The target is a Toprim domain-containing protein from Bacilli.

Target sequence: MKVIVVEGKSDKLRIAPLIAEPVTILCTNGTVSATRLEELLQPYEGQDMIILVDADSSGDKLRKLVKREFPEANHFYIDRRYKEVATTPLRILKDVLITANIQVNKLLIEG

Starting nanobody, numbered sequentially like the target: QVQLVESGGGLVQPGGSLRLSCAASGSISRLVVSGWYRQAPGKQRELVAHIDNYGLKDYADSVKGRFTISRDNAKNTVYLQMNSLKPEDTAVYYCNEERLKDDDNNPGAEILVISWGQGTQVTVSS

Predicted structure:
Amino acid sequence: MKVIVVEGKSDKLRIAPLIAEPVTILCTNGTVSATRLEELLQPYEGQDMIILVDADSSGDKLRKLVKREFPEANHFYIDRRYKEVATTPLRILKDVLITANIQVNKLLIEG
Amino acid sequence: QVQLVESGGGLVQPGGSLRLSCAASGSISRLVVSGWYRQAPGKQRELVAHIDNYGLKDYADSVKGRFTISRDNAKNTVYLQMNSLKPEDTAVYYCNEERLKDDDNNPGAEILVISWGQGTQVTVSS
């Protein structure tokens, strides 16, 4: 089962309808401590871990911690002009999820 | 566990209407999206309609303007209103739901779970 890590509830609620396979979705909720991050992610070590966080300074900080503590995690990015996953057009998010090898719903919004 | 029960299928003449219902019961967790799929004999199951947790609806091109998906959150029930039915709409119709459930082993995580109903037959024939 794949694990998708996002920053907040709004990000989770934006991507979940696009996904067409069982996944675990984990929200960091602004967590930036290595100890808290380990508590959240350690149970999923060894699974396909996909990091999809906001294209802003908080997301960049989170990615640095993840790269240090969980170097096997796979990082995927949104264009910085969108800033947040929650405000990224659904078509763009579908393309990112497809690139991350996640099955997506075929009929949900093209644009 | 969430259980889905479809009802409302049957035999109808071309141009007729049917209303399908999908009632969810059991350990109800947060709904993400509800959908209707159909499978005709010898064909692959295809998505007919989706409605997400914000009420955003999407439809297959073949049913746009004829079918309407809706949801009653108080009853945990999703509907498919099918108007102007054609023989090519003949199929077994399945509802599905995607829900988020808490991971018992990690309280900060949620699992996206997909549930399917058993199906209801719709036959459009003169």

All structures and effects on binding are computed predictions, not measurements.

Trial 1 makes the binder mutations R30→K and V32→Y in CDR1, and the calculation strongly disfavors the pair. In the starting design, binder R30 lies near the like charges of target K9 and K12, and binder V32 rests against target A16 and P17. Lysine keeps that positive charge, while tyrosine may be too large for valine's place. The variant has no reliable modelled pose, so neither idea can be checked.

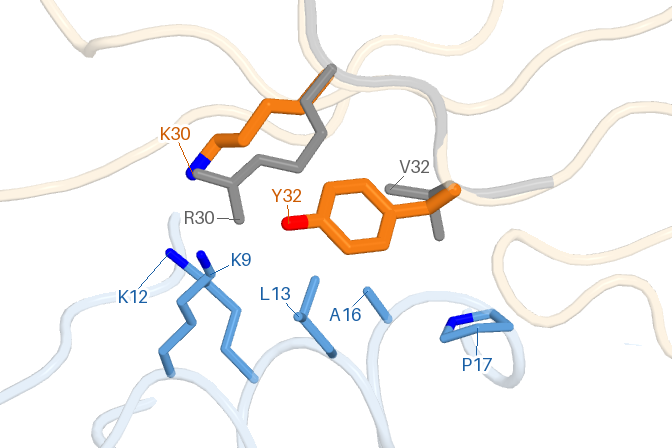
V32→Y and R30→K overlaid on the earlier pose near target K9, K12, A16 and P17, with old side chains gray, new ones orange and target residues blue. Each close-up shows one of several predicted models, with close polar atoms joined by dashes; some don't hold up in repeat predictions, and the text doesn't count them.

Trial 2 combines R30→G with D103→E, G108→L and E110→L in CDR3, and is computed to be highly unfavorable. Binder E110 forms a salt bridge with target K12, which leucine cannot make, and binder D103 hydrogen-bonds to target Y44. Losing the salt bridge plausibly outweighs any relief from removing the charge of R30, but the new complex is too uncertain to assign a cause.

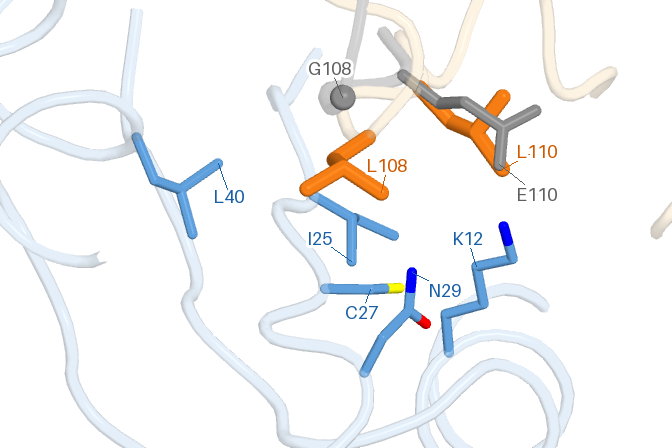
E110→L and G108→L near target K12, I25, C27, N29 and L40.

In trial 3, R30→K and L100→Y are strongly disfavored by the calculation. Binder L100, in CDR3, lies against target K12, whose long side chain offers a nonpolar surface below its charged tip. A rigid ring may fit there less well than leucine, though the model cannot place this variant with confidence.

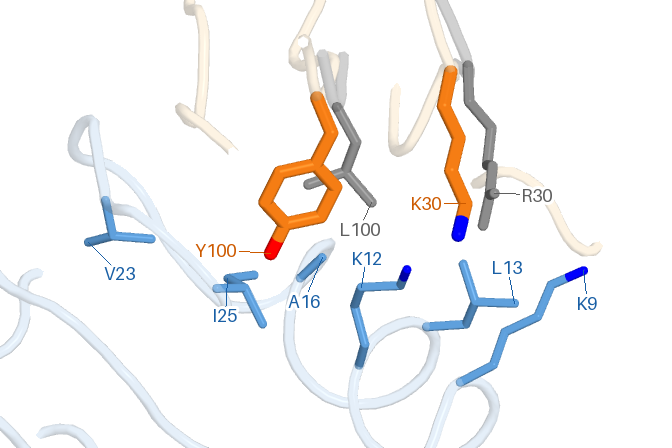
L100→Y and R30→K overlaid on the earlier pose near target K9, K12, L13 and A16.

Trial 4 pairs L100→V with G108→P, and the computed effect is very unfavorable. Valine has less reach toward target K12 than leucine. Proline restricts the CDR3 backbone and removes its amide hydrogen where binder G108 grazes target L26 and C27. Either could matter, and no dependable pose distinguishes them.

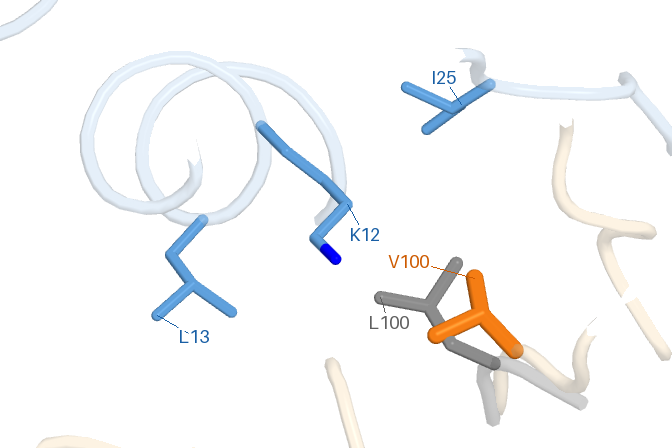
L100→V overlaid on the earlier pose near target K12, L13 and I25.

Trial 5 introduces D52→E, Y54→N and L56→F in CDR2 and E98→D in CDR3, a set the calculation disfavors. Binder D52 and L56 have no consistent contact with the target, Y54 only brushes target L13, and E98 sits loosely by target A16, I19, A20 and N105. These slight contacts do not explain the result, and the variant's placement is uncertain.

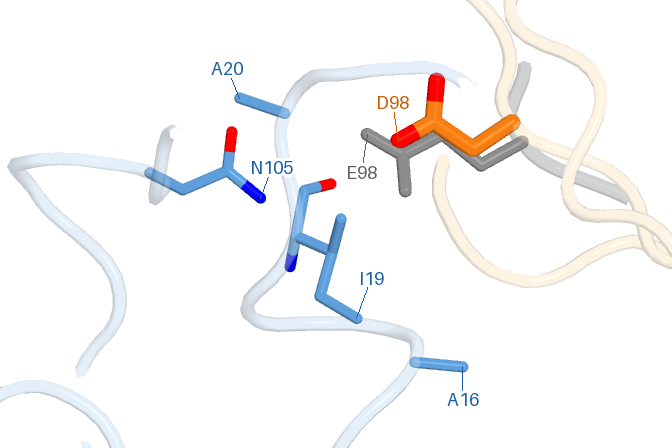
E98→D near target A16, I19, A20 and N105.

Trial 6, with L56→Y and L100→Y, is computed to be highly unfavorable and yields no trustworthy pose. Binder L56 has no regular partner to lose, which points toward the change in L100 beside target K12. Trial 3 shares that mutation, but neither trial isolates it.

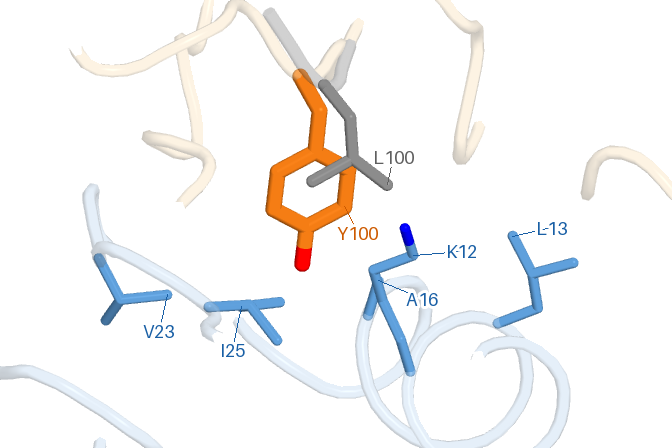
L100→Y overlaid on the earlier pose near target K12, L13, A16 and I25.

In trial 7, the mutations are Y54→G, L100→F, D103→W and L112→A, and the calculation strongly disfavors them. Binder L112 sits against target I19 and V23, and its backbone hydrogen-bonds to that of V23. Alanine would give up much of this hydrophobic contact, and tryptophan would probably lose the hydrogen bond from binder D103 to target Y44. With the binding mode unresolved, both remain inferences.

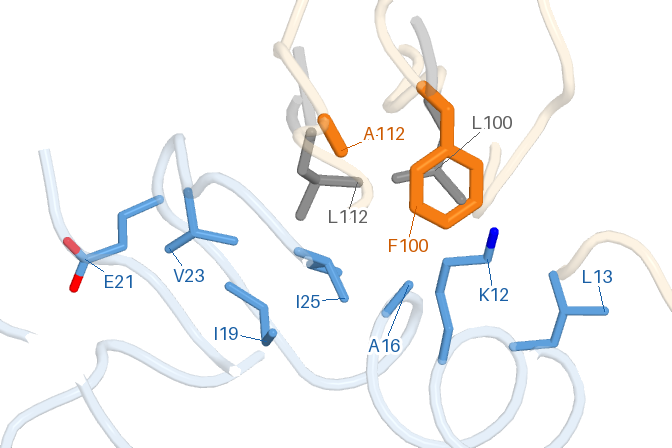
L112→A and L100→F overlaid on the earlier pose near target K12, I19, V23 and I25.

Trial 8 makes V32→I, D58→A, D103→W and L112→Y, with a very unfavorable computed result. Binder D58, in CDR2, contacts target L107 and L108 and hydrogen-bonds to the backbone of the latter, which an alanine side chain cannot do. The other mutations add bulk at existing contacts, including the site by target I19 and V23. Crowding is possible, but the model settles on no clear arrangement.

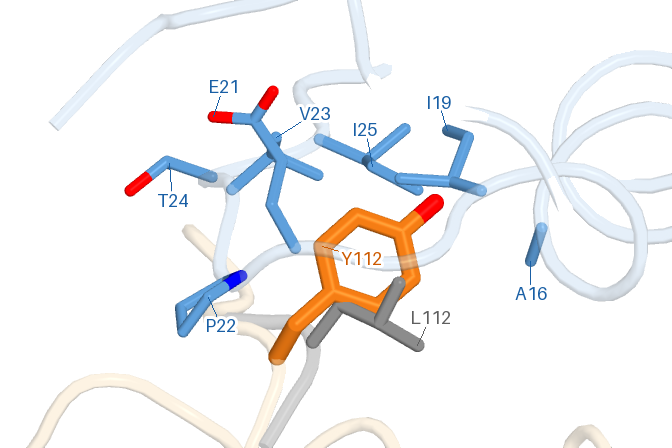
L112→Y overlaid on the earlier pose near target A16, I19, E21 and V23.

Trial 9 couples V33→I with L112→R and is heavily disfavored by the calculation, again without a credible pose. Binder V33 only skims target P17, whereas arginine brings a charge to the hydrophobic site at target I19 and V23. Together with the alanine and tyrosine variants, this suggests that leucine suits the site in both size and polarity, although other mutations accompany each replacement.

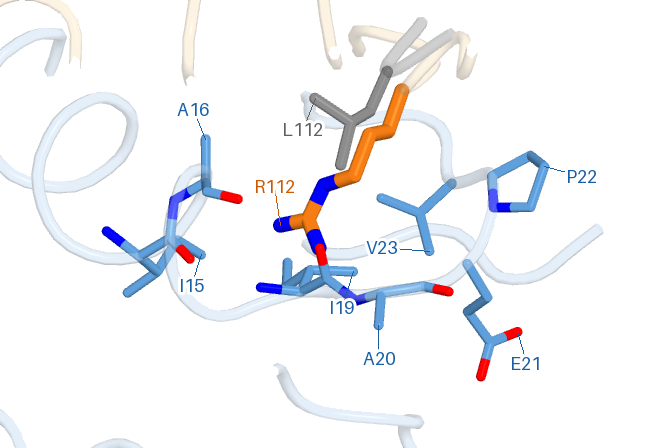
L112→R overlaid on the earlier pose near target I15, A16, I19 and V23.

Trial 10 makes N53→L and Y54→F in CDR2, and the calculation strongly favors the pair. Both original residues make only glancing contact with target L13, and both replacements settle against it. Exchanging an amide for a hydrocarbon side chain and removing a hydroxyl plausibly gives this helical leucine a better nonpolar partner. Binder G108 also gains a backbone hydrogen bond with target C27. Both mutations are carried forward in the best design so far.

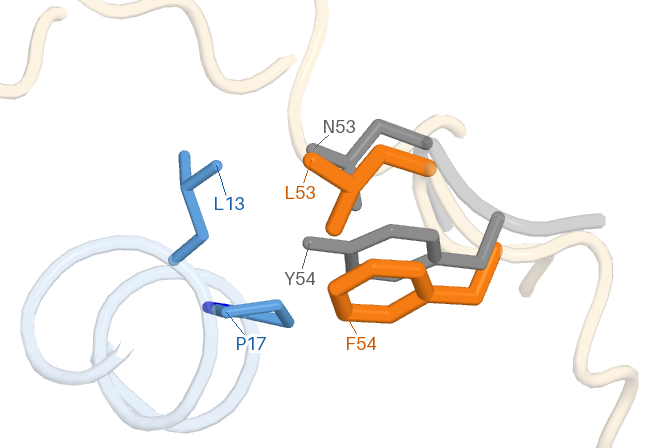
N53→L and Y54→F near target L13 and P17.

In trial 11, L53→Y and D58→M are computed to be unfavorable relative to that design. Tyrosine still meets target L13, and methionine contacts target L107 and L108, where the aspartate in this design reaches only L107. However, binder R30 loses contact with target L13, and binder L56 with target I109. These exchanges give no clear explanation for the decline.

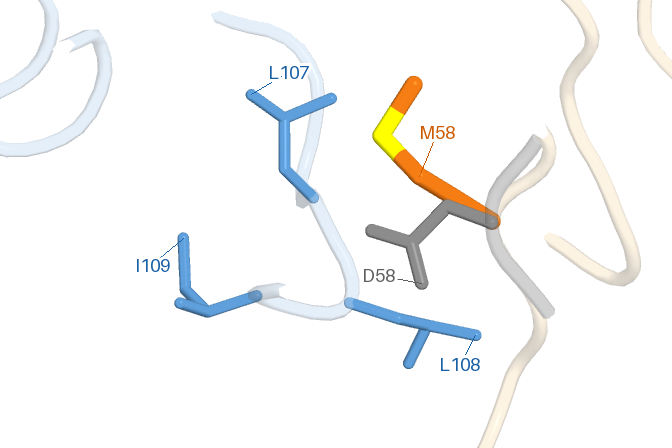
D58→M near target L107, L108 and I109.

Trial 12 introduces E98→Y and G108→V, which the calculation disfavors. Tyrosine rests on target A20, and valine reaches target L26 and L40 while keeping the backbone bond to C27. Binder L53 gains target P17, but binder I114 trades target A20 for P22, and binder L56 loses target I109. The added bulk may displace neighboring side chains, so new contacts need not mean a better fit.

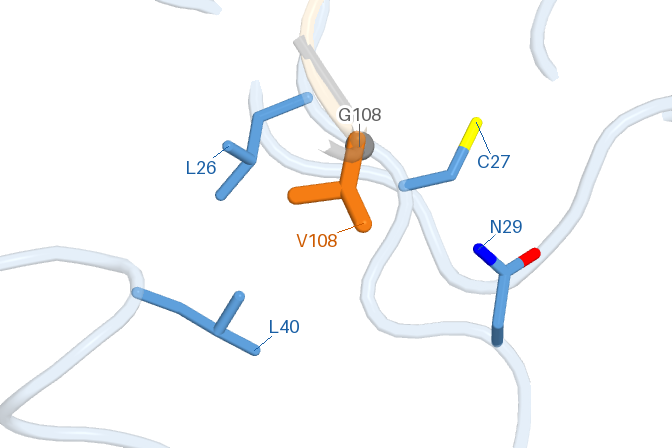
G108→V near target L26, C27, N29 and L40.

Trial 13 tests E98→R and L100→E, and the computed outcome is highly unfavorable. Arginine puts a long, charged side chain near the largely nonpolar target A16, I19 and A20. Glutamate might in principle pair with target K12, but it gives up leucine's nonpolar surface, and binder E110 already offers K12 an opposite charge. The pose is too doubtful to show a new salt bridge.

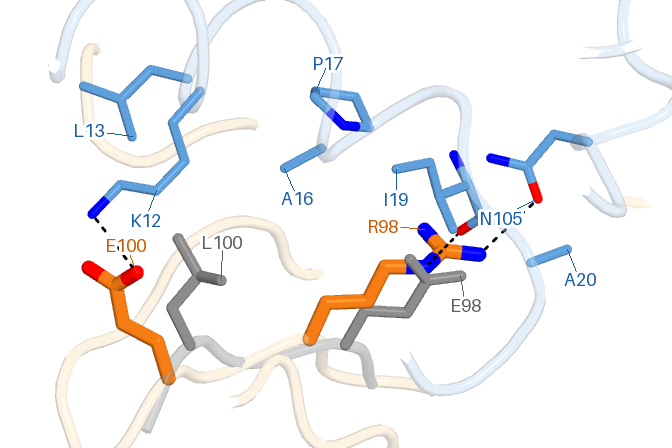
E98→R and L100→E near target K12, A16, I19, A20 and N105.

In trial 14, N106→R and I114→L are strongly disfavored by the calculation. Binder N106 lies against target P43 and Y44 and hydrogen-bonds to Y44, while binder I114 contacts target A20 and E21. Arginine is much longer than asparagine, and leucine branches differently from isoleucine. Either may disturb a close fit in CDR3, but no reliable structure emerges.

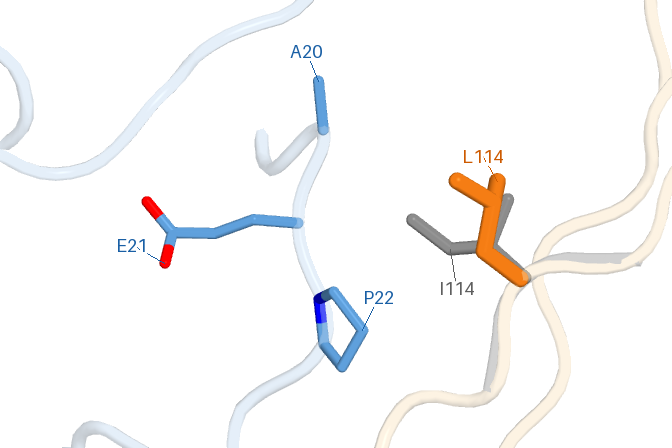
I114→L overlaid on the earlier pose near target A20, E21 and P22.

Trial 15 combines L53→R, Y59→R, E98→A and L100→R and is computed to be very unfavorable. Arginines replace the leucines that meet target L13 and K12, as well as binder Y59, which is marginally in touch with target L107. Lost hydrophobic contact and repulsion from K12 are reasonable suspects, though the variant's position on the target is unresolved.

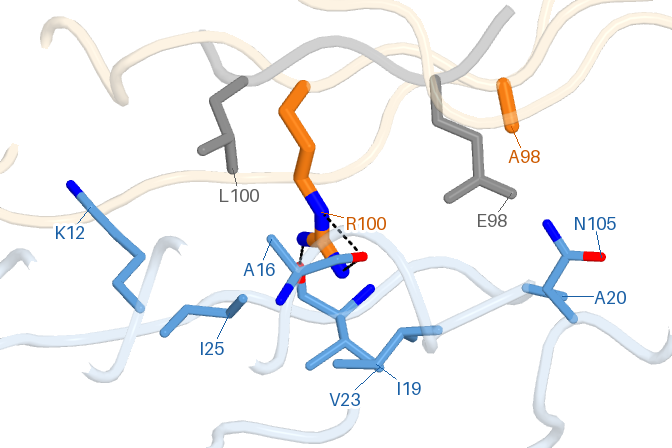
L100→R and E98→A near target K12, A16, I19, A20 and I25.

Trial 16 makes V33→A, K57→T, E98→S and K101→E, and the calculation favors the set. Alanine sits against target P17, which valine only skims, and binder L53 also reaches P17. Binder H50 gains a hydrogen bond to target N105. Serine gives up the loose contacts of binder E98, and binder positions 57 and 101 make no persistent contact before or after. Smaller side chains may let the surfaces approach more closely, but no mutation can be credited alone. The contacts of binder R30 and L56 lost in trial 11 disappear here too, so they seem dispensable. All four mutations join the best design so far.

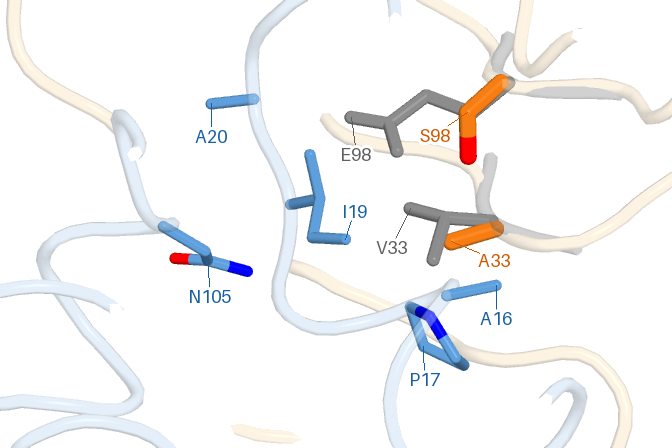
E98→S and V33→A near target A16, P17, I19, A20 and N105.

Trial 17 pairs A33→Y with L56→W and is computed to be highly unfavorable. Tyrosine contacts target P17 and N105 and hydrogen-bonds to the backbone of I19, while tryptophan loses leucine's faint contact with target L90. Meanwhile, binder H50 loses its hydrogen bond to target N105, and binder L53 leaves target L13 and P17. The large ring at position 33 may wedge CDR2 away, although a contribution from tryptophan cannot be excluded.

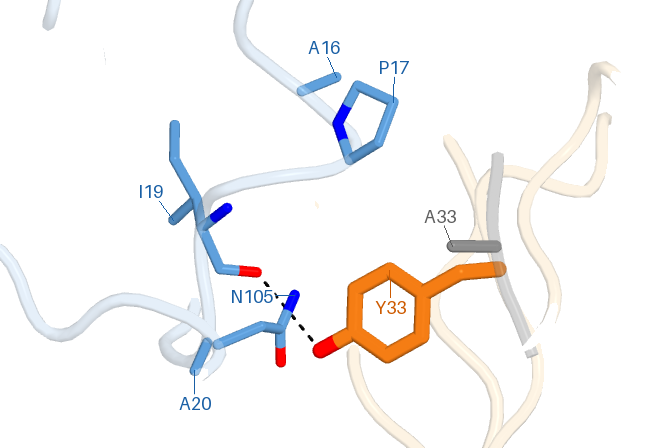
A33→Y near target A16, P17, I19, A20 and N105.

The best design overall comes from trial 16 and carries V33→A, N53→L, Y54→F, K57→T, E98→S and K101→E. The calculation strongly favors it over the start and places it on the target with confidence.

Final sequence: QVQLVESGGGLVQPGGSLRLSCAASGSISRLVASGWYRQAPGKQRELVAHIDLFGLTDYADSVKGRFTISRDNAKNTVYLQMNSLKPEDTAVYYCNESRLEDDDNNPGAEILVISWGQGTQVTVSS

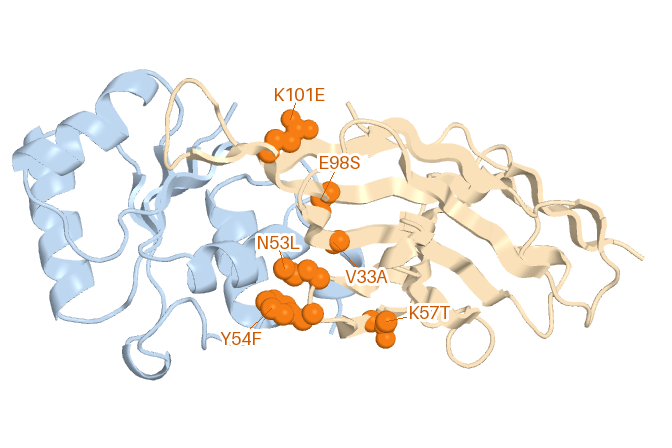
The final complex, with the target pale blue, the binder pale orange and side chains that differ from the start as orange spheres.

Against this target, the predictions favor nonpolar side chains around target L13, A16 and P17: leucine and phenylalanine at binder positions 53 and 54, with compact V32 and A33 beside them. In CDR3, they favor keeping binder L100 and the acidic E110 against target K12, and binder L112 against target I19 and V23, with the backbones of E110 and L112 bonded to the target strand at I25 and V23. Binder I111 covers target M1, I114 covers target A20 to P22, and the small polar N106 meets target P43 and Y44. Binder H50 supplies a hydrogen bond to target N105, while framework L47 and CDR2 D58 lie against target L107.

The predictions disfavor variants with large rings at binder positions 32 or 33, long or bulky side chains at 98, charges in place of the interface leucines, or any tested replacement of L100 or L112. Because every trial changes several residues, these preferences are inferred from combinations and are not established for single positions.